# Side-chain substitutions in a minibinder against the potassium binding protein Kbp

The starting design is a helical minibinder of 79 residues that lays its fourth helix across Kbp, a bacterial potassium binding protein. All structures and outcomes here are computed, with binding effects predicted by scoring modelled interfaces rather than measured.

Target sequence: MGLFSFIQDAGAKLFGSDDPAEVSAKIKSHLEEQLLGLHQLEADYHPETKTVILTGIAPDLPASEKAALAAGNVSGVKHVDNRLKLLVQVAAEAAARREAAEAEGGAPSAAENAEAAAATESRFHDVVKGDTLSAIAKQYYGDANQYNKIFEANKPMLTDPNKIYPGQKLRIPD

Starting design: GDEEFARRFIEVNARNGDAEEVAEEYRERQERYGARRLREFLIRATRRYYRERGYSEEEIERHEGSVRSLIQLVEIILQ

Predicted complex (target, then binder):
Amino acid sequence: MGLFSFIQDAGAKLFGSDDPAEVSAKIKSHLEEQLLGLHQLEADYHPETKTVILTGIAPDLPASEKAALAAGNVSGVKHVDNRLKLLVQVAAEAAARREAAEAEGGAPSAAENAEAAAATESRFHDVVKGDTLSAIAKQYYGDANQYNKIFEANKPMLTDPNKIYPGQKLRIPD
Amino acid sequence: GDEEFARRFIEVNARNGDAEEVAEEYRERQERYGARRLREFLIRATRRYYRERGYSEEEIERHEGSVRSLIQLVEIILQ
């Protein structure tokens, strides 16, 4: 997954204090409200670096990317260190541990590793003043009419294709 | 009963609860009914649970997806 950077003063106003535990809890609740299918989710806010560390399990790469954006598009967050594992990775690790324990020295199957590696990361765009989803679609696809593709890729955090704001980071699907 | 288990499963999912909370009850029913029937039962129960509470079809689909993901995680734990 990896480190995401955000425009610190943009985004949802979820907290008004510098108490790391309160901020962490609010970010976690904010992510839970998005219904991304995350499990064992923890958010850990570090005020010195304004970084949220995400751990837990996401069902797939899009859900993991959306979780990072939901956490980072929050006022006061500068970075998201996304350590979410994907379900396929958790399954492969469990299978490898079970196989190694039973057969002493056994190796995980190459087919499982190949499937885990197939995910394709999205591109990301930082919204600037004057942007619309149509203009962004024109920029990335050459076709302003494809704005709904971007809208759908950022649901449910985006609720209206006309409501984006400067500093917001968006997923740009292929 | 099975309906009470389904409600408990749905509620654990909704509050981001630990998959271990429902793993043993899931295992017992998986052995009794098989994985396919159990998954179908839980998905139907999930959709009914949220429909009865006035959620839109789009919202129901997101909750269903979350429960499917929890089912996968529980099954991984039980392997």
């Amino acid at each position: 997954m990896g480190l995401f950077s955000f425009i610190q003063d943009a985004g949802a106003k979820l907290f008004g204090s510098d108490d790391p535990a309160e901020v962490s809890a609010k970010i976690k609740s904010h992510l839970e409200e998005q219904l991304l299918g995350l499990h064992q989710l923890e958010a850990d806010y570090h005020p010195e670096t304004k970084t949220v560390i995400l751990t837990g399990i996401a069902p797939d790469l899009p859900a993991s990317e959306k979780a990072a954006l939901a956490a980072g598009n929050v006022s006061g967050v500068k970075h998201v260190d996304n350590r979410l594992k994907l379900l396929v990775q958790v399954a492969a690790e469990a299978a490898a541990r079970r196989e190694a324990a039973e057969a002493e020295g056994g190796a995980p199957s190459a087919a499982e590793n190949a499937e885990a590696a197939a995910a394709t990361e999205s591109r990301f765009h930082d919204v600037v003043k004057g942007d619309t989803l149509s203009a962004i679609a024109k920029q990335y696809y050459g076709d302003a009419n494809q704005y709904n593709k971007i809208f759908e890729a950022n649901k449910p955090m985006l609720t209206d294709p006309n409501k984006i704001y400067p500093g917001q980071k968006l997923r740009i699907p292929d | 009963g099975d309906e009470e288990f389904a409600r408990r499963f749905i509620e654990v999912n909704a509050r981001n609860g630990d998959a271990e909370e429902v793993a043993e009850e899931y295992r017992e029913r998986q052995e009794r009914y098989g994985a396919r029937r159990l998954r179908e039962f839980l998905i139907r129960a999930t959709r009914r649970y949220y429909r009865e509470r006035g959620y839109s079809e789009e919202e129901i689909e997101r909750h269903e997806g979350s429960v499917r993901s929890l089912i996968q995680l529980v099954e991984i734990i039980l392997q």

At one end of that helix, binder Glu58 forms a salt bridge with target Lys155, while Arg62 and His63 rest on target Leu35. In the middle, binder Ser69, Leu70 and Leu73 meet the target loop carrying Gly37 and His39. At the far end, Gln72 and Ile76 reach a target helix bearing Leu87, Val90 and Ala91. From a separate loop, binder Asn16 hydrogen-bonds to target Glu32.

Every substitution is in the binder. Each variant is built on and compared with the baseline, the best design up to that point.

## 1. Tyr50Phe, Glu58Leu, Ser69Phe

Tyr50, in the third helix, has no lasting target contact. Glu58 pairs with target Lys155, and Ser69 hydrogen-bonds to target His39 and the Gly37 backbone.

The variant is a far poorer predicted binder, with no reliable placement on Kbp. Leucine cannot form the salt bridge, and phenylalanine replaces a small hydroxyl with a bulky ring. Either could be responsible.

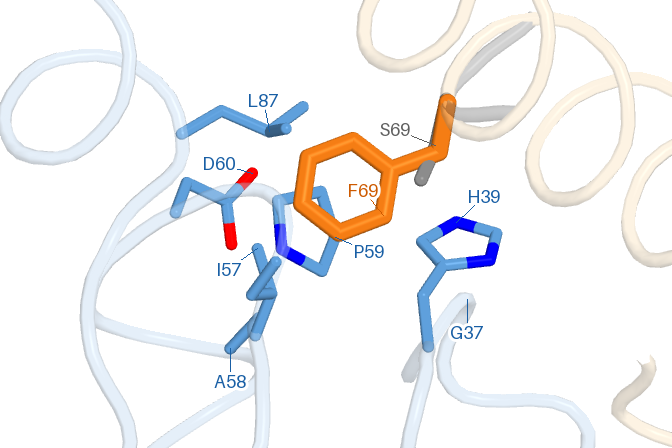
Ser69Phe laid onto the earlier design's pose near target Gly37, His39 and Pro59, with the old side chain gray, the new one orange and target residues blue. The close-ups each come from a single predicted structure, whose polar contacts are dashed; some don't hold up in repeat predictions, and the text doesn't count them.

## 2. Glu20Asp, Gln30Glu, Glu52Arg

Glu20 and Gln30 lie in the second helix and Glu52 in the third, none in steady contact with Kbp.

Predicted binding is essentially unchanged, and the baseline stays. The new residues also remain off the interface, which probably explains why even a charge reversal is tolerated.

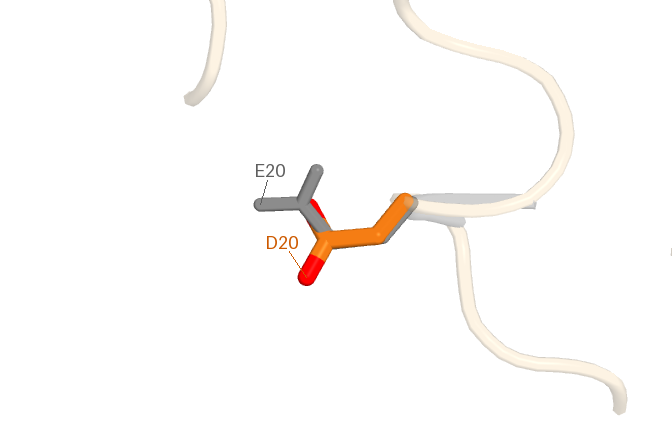
Glu20Asp, with no target residue near enough to draw.

## 3. Leu70Ser

Leu70 lies against target His39 and hydrogen-bonds to it through the binder backbone.

The modelled interaction gets weaker. Ser70 only grazes His39, Ser69 stops packing against it, and binder Asn16 loses its hydrogen bond to target Glu32. Serine is likely too small to cover the histidine ring.

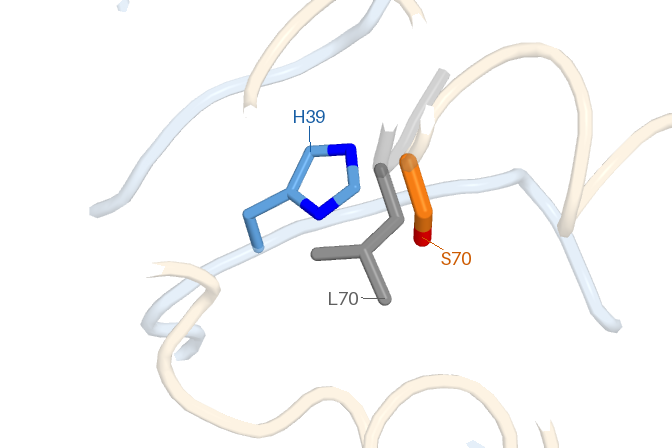
Leu70Ser beside target His39.

## 4. Arg62Ile, Leu73Val

Arg62 rests on target Leu35 and Pro156. Leu73 sits among target His39, Ile57 and Leu87.

The modelled interface deteriorates sharply, and no convincing pose emerges. Both replacements are shorter and β-branched, so they may fall short of their partners and suit the helix less well. Their effects cannot be separated.

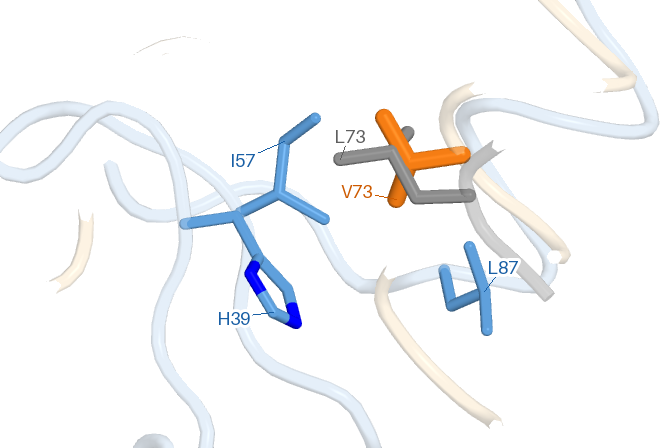
Leu73Val with target His39, Ile57 and Leu87.

## 5. Ser69His, Ile76Ala

Ser69 bonds to the target's Gly37–His39 loop, and Ile76 covers target Val90 and Ala91.

By the score this variant is far inferior, and its position on Kbp is uncertain. Histidine may crowd the loop, while alanine gives up most of a hydrophobic side chain.

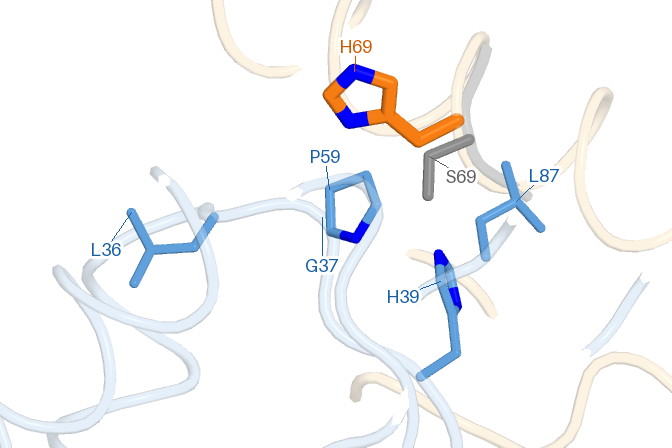
Ser69His near target Leu36, Gly37, His39 and Pro59.

## 6. Ser69Met

Ser69, with its hydrogen bonds to target Gly37 and His39, now changes alone.

Predicted binding becomes much weaker, and the model finds no dependable pose. The position probably needs a small polar group that can approach the target backbone. That would also fit the phenylalanine and histidine variants.

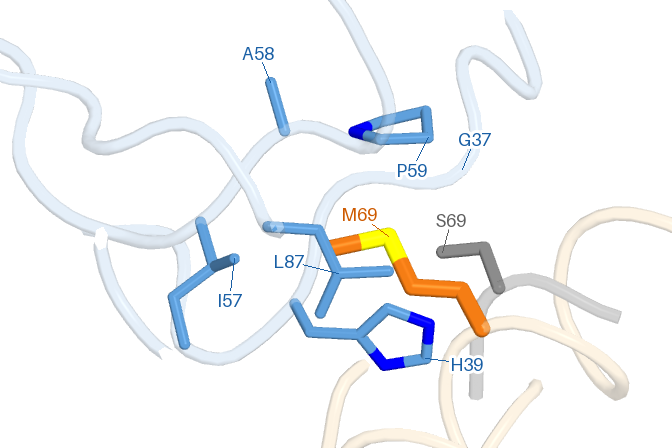
Ser69Met near target Gly37, His39, Ile57 and Pro59.

## 7. Arg62Lys, His63Arg

Both original residues lean on target Leu35, and Arg62 also reaches target Pro156.

The result is a poorer predicted binder. Lys62 keeps Leu35 but loses Pro156, and Arg63 hardly meets Leu35. The flat groups of the original pair may cover these nonpolar residues better, so preserving the charge at 62 may not be enough.

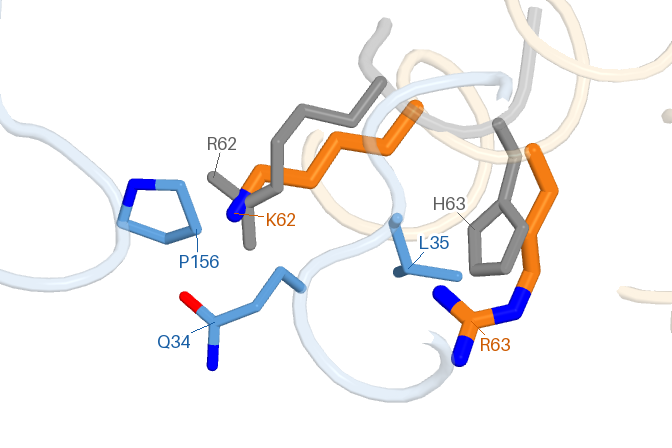
Arg62Lys and His63Arg with target Gln34, Leu35 and Pro156.

## 8. Asn13Asp, Arg62Lys, Leu73Met

Asn13, in the first helix, just brushes target His39. Arg62 contacts target Leu35 and Pro156, and Leu73 contacts target His39, Ile57 and Leu87.

The modelled interaction gets far weaker, leaving no trustworthy pose. Lys62 still allowed a pose in variant 7, so suspicion falls on the other changes or the combination. Flexible methionine may fill leucine's site poorly.

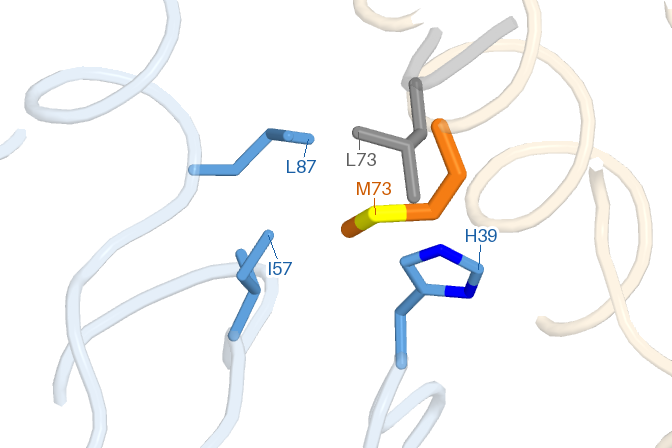
Leu73Met with target His39, Ile57 and Leu87.

## 9. Arg62Trp, Ser69Lys, Gln72Arg

Arg62 lies on target Leu35 and Pro156, Ser69 bonds to target Gly37 and His39, and Gln72 rests on target Leu87.

This combination is far inferior by the score and cannot be placed with confidence. A long side chain at 69 could be explanation enough, so little is learned about Trp62 or Arg72.

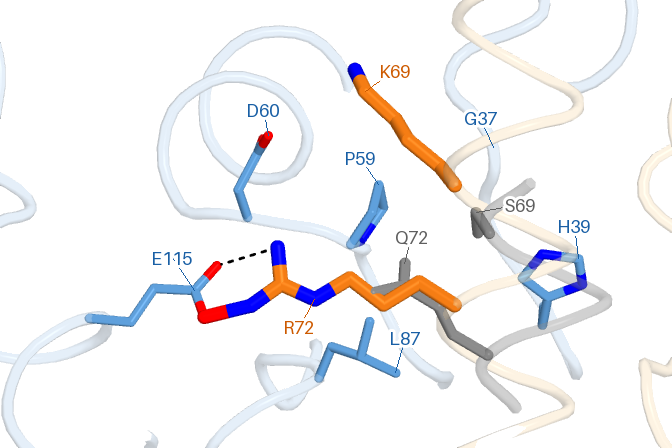
Ser69Lys and Gln72Arg near target Gly37, His39, Asp60, Leu87 and Glu115.

## 10. Ser66Asn, Leu70His

Ser66, in the fourth helix, only skims target Gly37 and His39. Leu70 packs against His39 and makes a backbone hydrogen bond to it.

The modelled interface improves, and this variant becomes the baseline. Asn66 reaches target Leu35 and hydrogen-bonds to the Gly37 backbone. His70 still covers His39, while Ser69 trades its packing on that residue for the backbone hydrogen bond formerly made from position 70. The longer reach of asparagine plausibly helps, but neither substitution is tested alone.

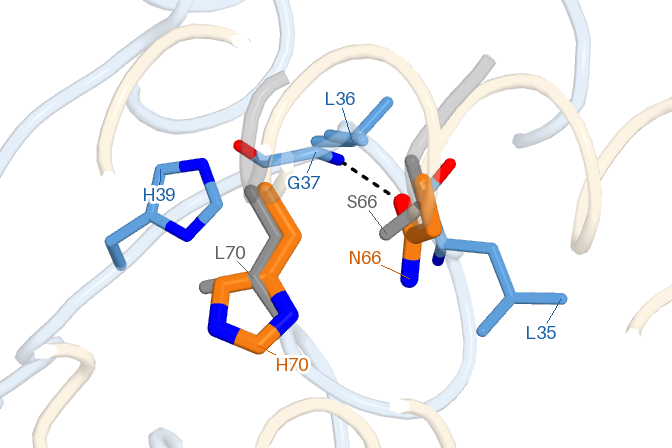
Ser66Asn and Leu70His along target Leu35, Leu36, Gly37 and His39.

## 11. Tyr55Lys

Tyr55 sits in the loop before the fourth helix and makes no persistent target contact.

The variant is about level by the score and is not adopted. Lys55 also stays clear of Kbp. Binder Ser69 gains contact with target Pro59 and Leu73 loses target Ile57, with no evident net effect.

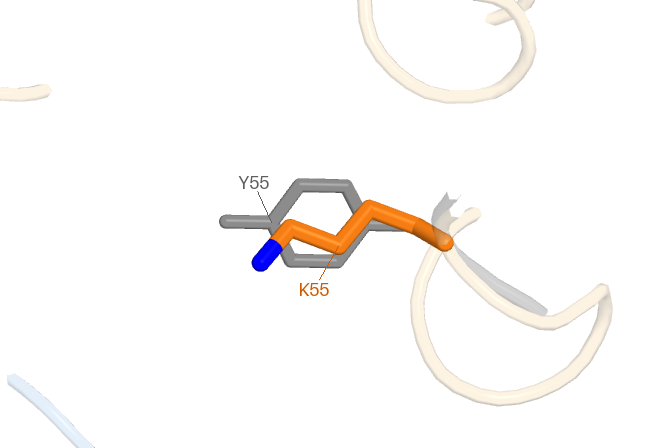
Tyr55Lys, with no target residue close enough to show.

## 12. Glu58Gln, His70Phe, Leu73Gln

In this baseline Glu58 makes only a glancing contact with target Lys155. His70 lies on target His39, and Leu73 meets target His39, Ile57 and Leu87.

Predicted binding falls steeply, and no credible pose remains. Placing a polar amide among the largely nonpolar partners of position 73 is a likely cost, though the other changes may contribute.

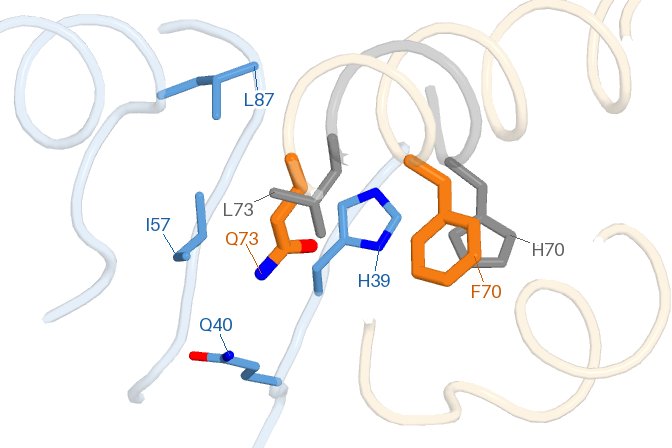
Leu73Gln and His70Phe near target His39, Gln40, Ile57 and Leu87.

## 13. Ser69Phe, His70Asn, Gln72Val

Ser69 fits against target Gly37 and hydrogen-bonds to both it and His39. His70 covers target His39, and Gln72 touches target Leu87.

The variant is a much poorer predicted binder, without a settled pose. Phenylalanine probably disrupts the close approach to the loop, obscuring any effect of the other two substitutions.

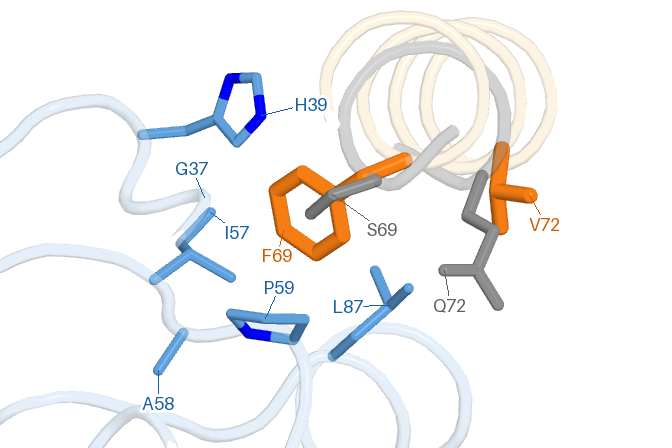
Ser69Phe and Gln72Val near target Gly37, His39, Pro59 and Leu87.

## 14. Asn13Asp, Asn16Ser, Ser69Glu

Asn13 lightly touches target His39. Asn16 hydrogen-bonds to target Glu32 and the backbone of Gln40 and Leu41, while Ser69 holds target Gly37 and His39.

The modelled interface deteriorates severely, and the binder's placement is unresolved. Glutamate can accept hydrogen bonds but cannot donate as serine does, and it is larger. Ser16 may also be too short to reach its predecessor's partners.

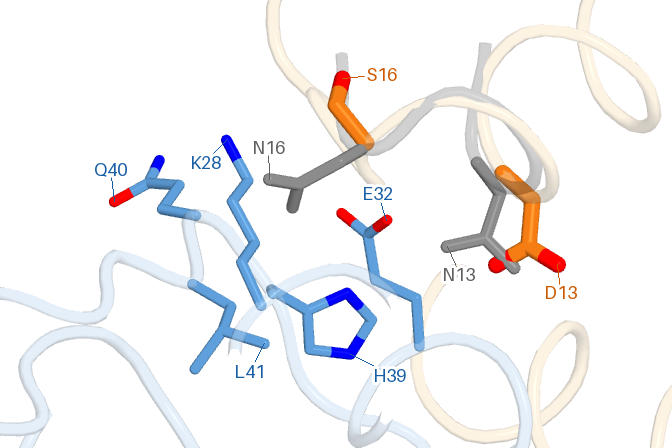
Asn16Ser and Asn13Asp laid onto the earlier design's pose near target Lys28, Glu32, His39, Gln40 and Leu41.

## 15. Asn13Asp, Val67Leu, His70Leu

Asn13 grazes target His39, Val67 in the fourth helix has no steady partner on Kbp, and His70 rests on His39.

This variant is a better predicted binder, and all three substitutions enter the baseline. Leu70 packs against His39, while Asp13 and Leu67 make no lasting target contact. Binder Asn16 loses its hydrogen bonds and instead lies against target Glu32.

The contacts do not explain the gain. Leucine favors a helix more than valine does, which might help at 67, but no single change can be credited. Asp13 is at least tolerated here, making it a less likely culprit in variants 8 and 14.

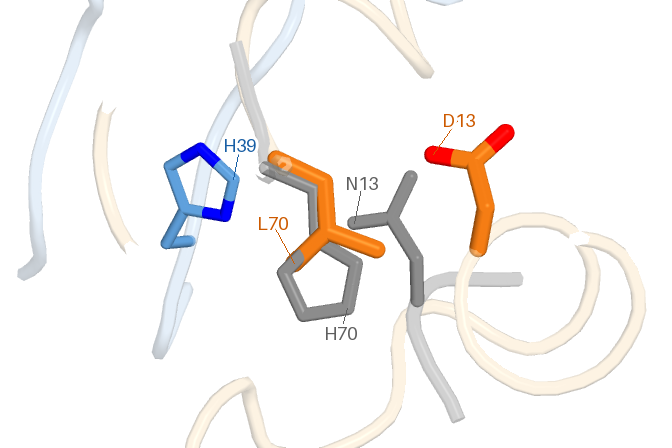
His70Leu and Asn13Asp near target His39.

## 16. Tyr55Lys

Loop residue Tyr55, still without a stable target contact, is replaced in the updated baseline.

The modelled interaction gets stronger, and Lys55 is carried forward. It makes no steady contact either, so the interface offers no direct explanation. The same substitution was neutral in variant 11, suggesting that its value depends on the surrounding sequence or partly reflects variation in the prediction.

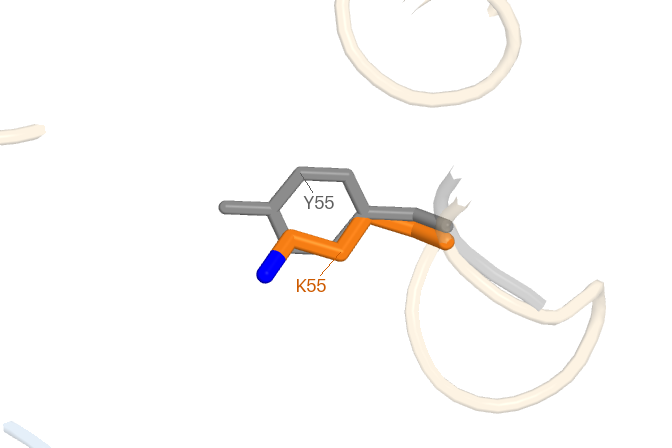
Tyr55Lys, with no target residue within drawing distance.

## 17. His63Arg, Asn66Phe, Gln72Glu

His63 and Asn66 both touch target Leu35, and Asn66 bonds to the target Gly37 backbone. Gln72 lies against target Leu87.

By the score the variant is far inferior. Phe66 spreads over target Leu35, Leu36 and Gly37 without the hydrogen bond, and Ser69 loses its hold on Gly37 and its backbone bond to His39. Arg63 again scarcely reaches Leu35, while Glu72 retains Leu87. New bonds from binder Asn16 to target Leu38 and Gln40 do not compensate. The phenyl ring may push the loop away from Ser69, though its effect is not isolated.

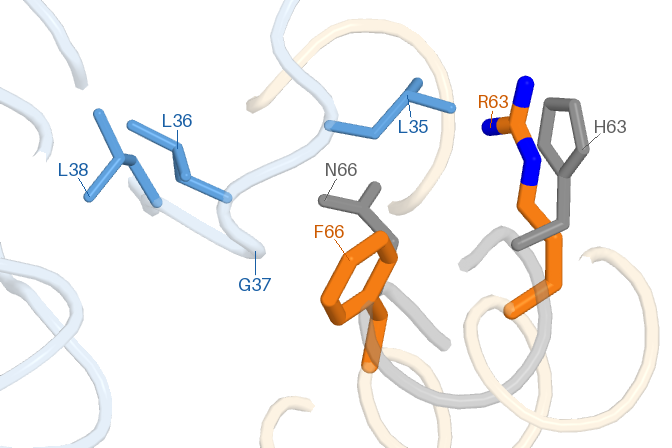
Asn66Phe and His63Arg along target Leu35, Leu36, Gly37 and Leu38.

## 18. Ile76Thr

Ile76, near the end of the fourth helix, now contacts target Leu87 and Ala91.

Predicted binding drops sharply. Thr76 keeps both partners and adds target Val90, but distant contacts vanish: binder Asn16 with target Glu32, Glu58 with target Lys155, and Arg62 with target Pro156. A smaller, more polar residue probably anchors less well on this hydrophobic patch and lets the binder shift. The alanine in variant 5 fits that reading.

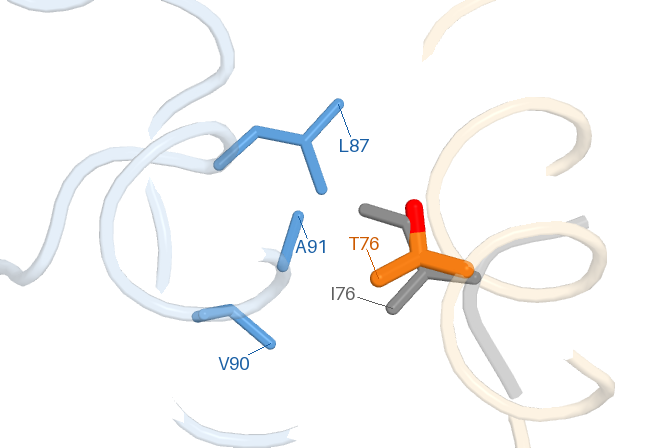
Ile76Thr against target Leu87, Val90 and Ala91.

## The final design and what Kbp asks of a binder

Variant 16 is the best overall. It is a far better predicted binder than the start and has a confidently modelled interface. It carries Asn13Asp, Tyr55Lys, Ser66Asn and Val67Leu, with position 70 back to leucine.

Final design: GDEEFARRFIEVDARNGDAEEVAEEYRERQERYGARRLREFLIRATRRYYRERGKSEEEIERHEGNLRSLIQLVEIILQ

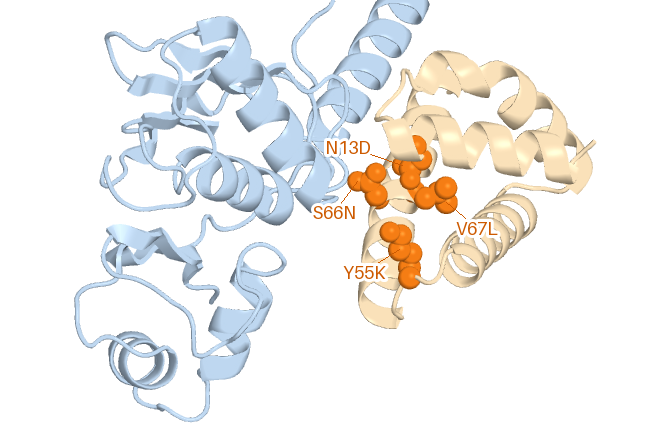
The final complex, with the target pale blue, the binder pale orange and side chains that differ from the start as orange spheres.

The predictions favor small polar side chains facing the target's Gly37–His39 loop. Binder Ser69 hydrogen-bonds to both residues, and Asn66 adds a bond to the Gly37 backbone while touching target Leu35. Beside them, position 70 needs enough bulk to cover His39, as leucine and histidine provide.

Further along, they favor hydrophobic anchors: Leu73 against target His39 and Leu87, and Ile76 against target Leu87 and Ala91. The case for Leu73 rests only on combined substitutions. At the other end, the favored design keeps Arg62 and His63 over target Leu35, with Arg62 reaching Pro156 and Glu58 paired with target Lys155.

The changes to avoid, by these predictions, are a larger residue at 69, serine at 70, and a smaller or more polar residue at 76. An aromatic ring at 66 and any replacement of Leu73 also warrant caution.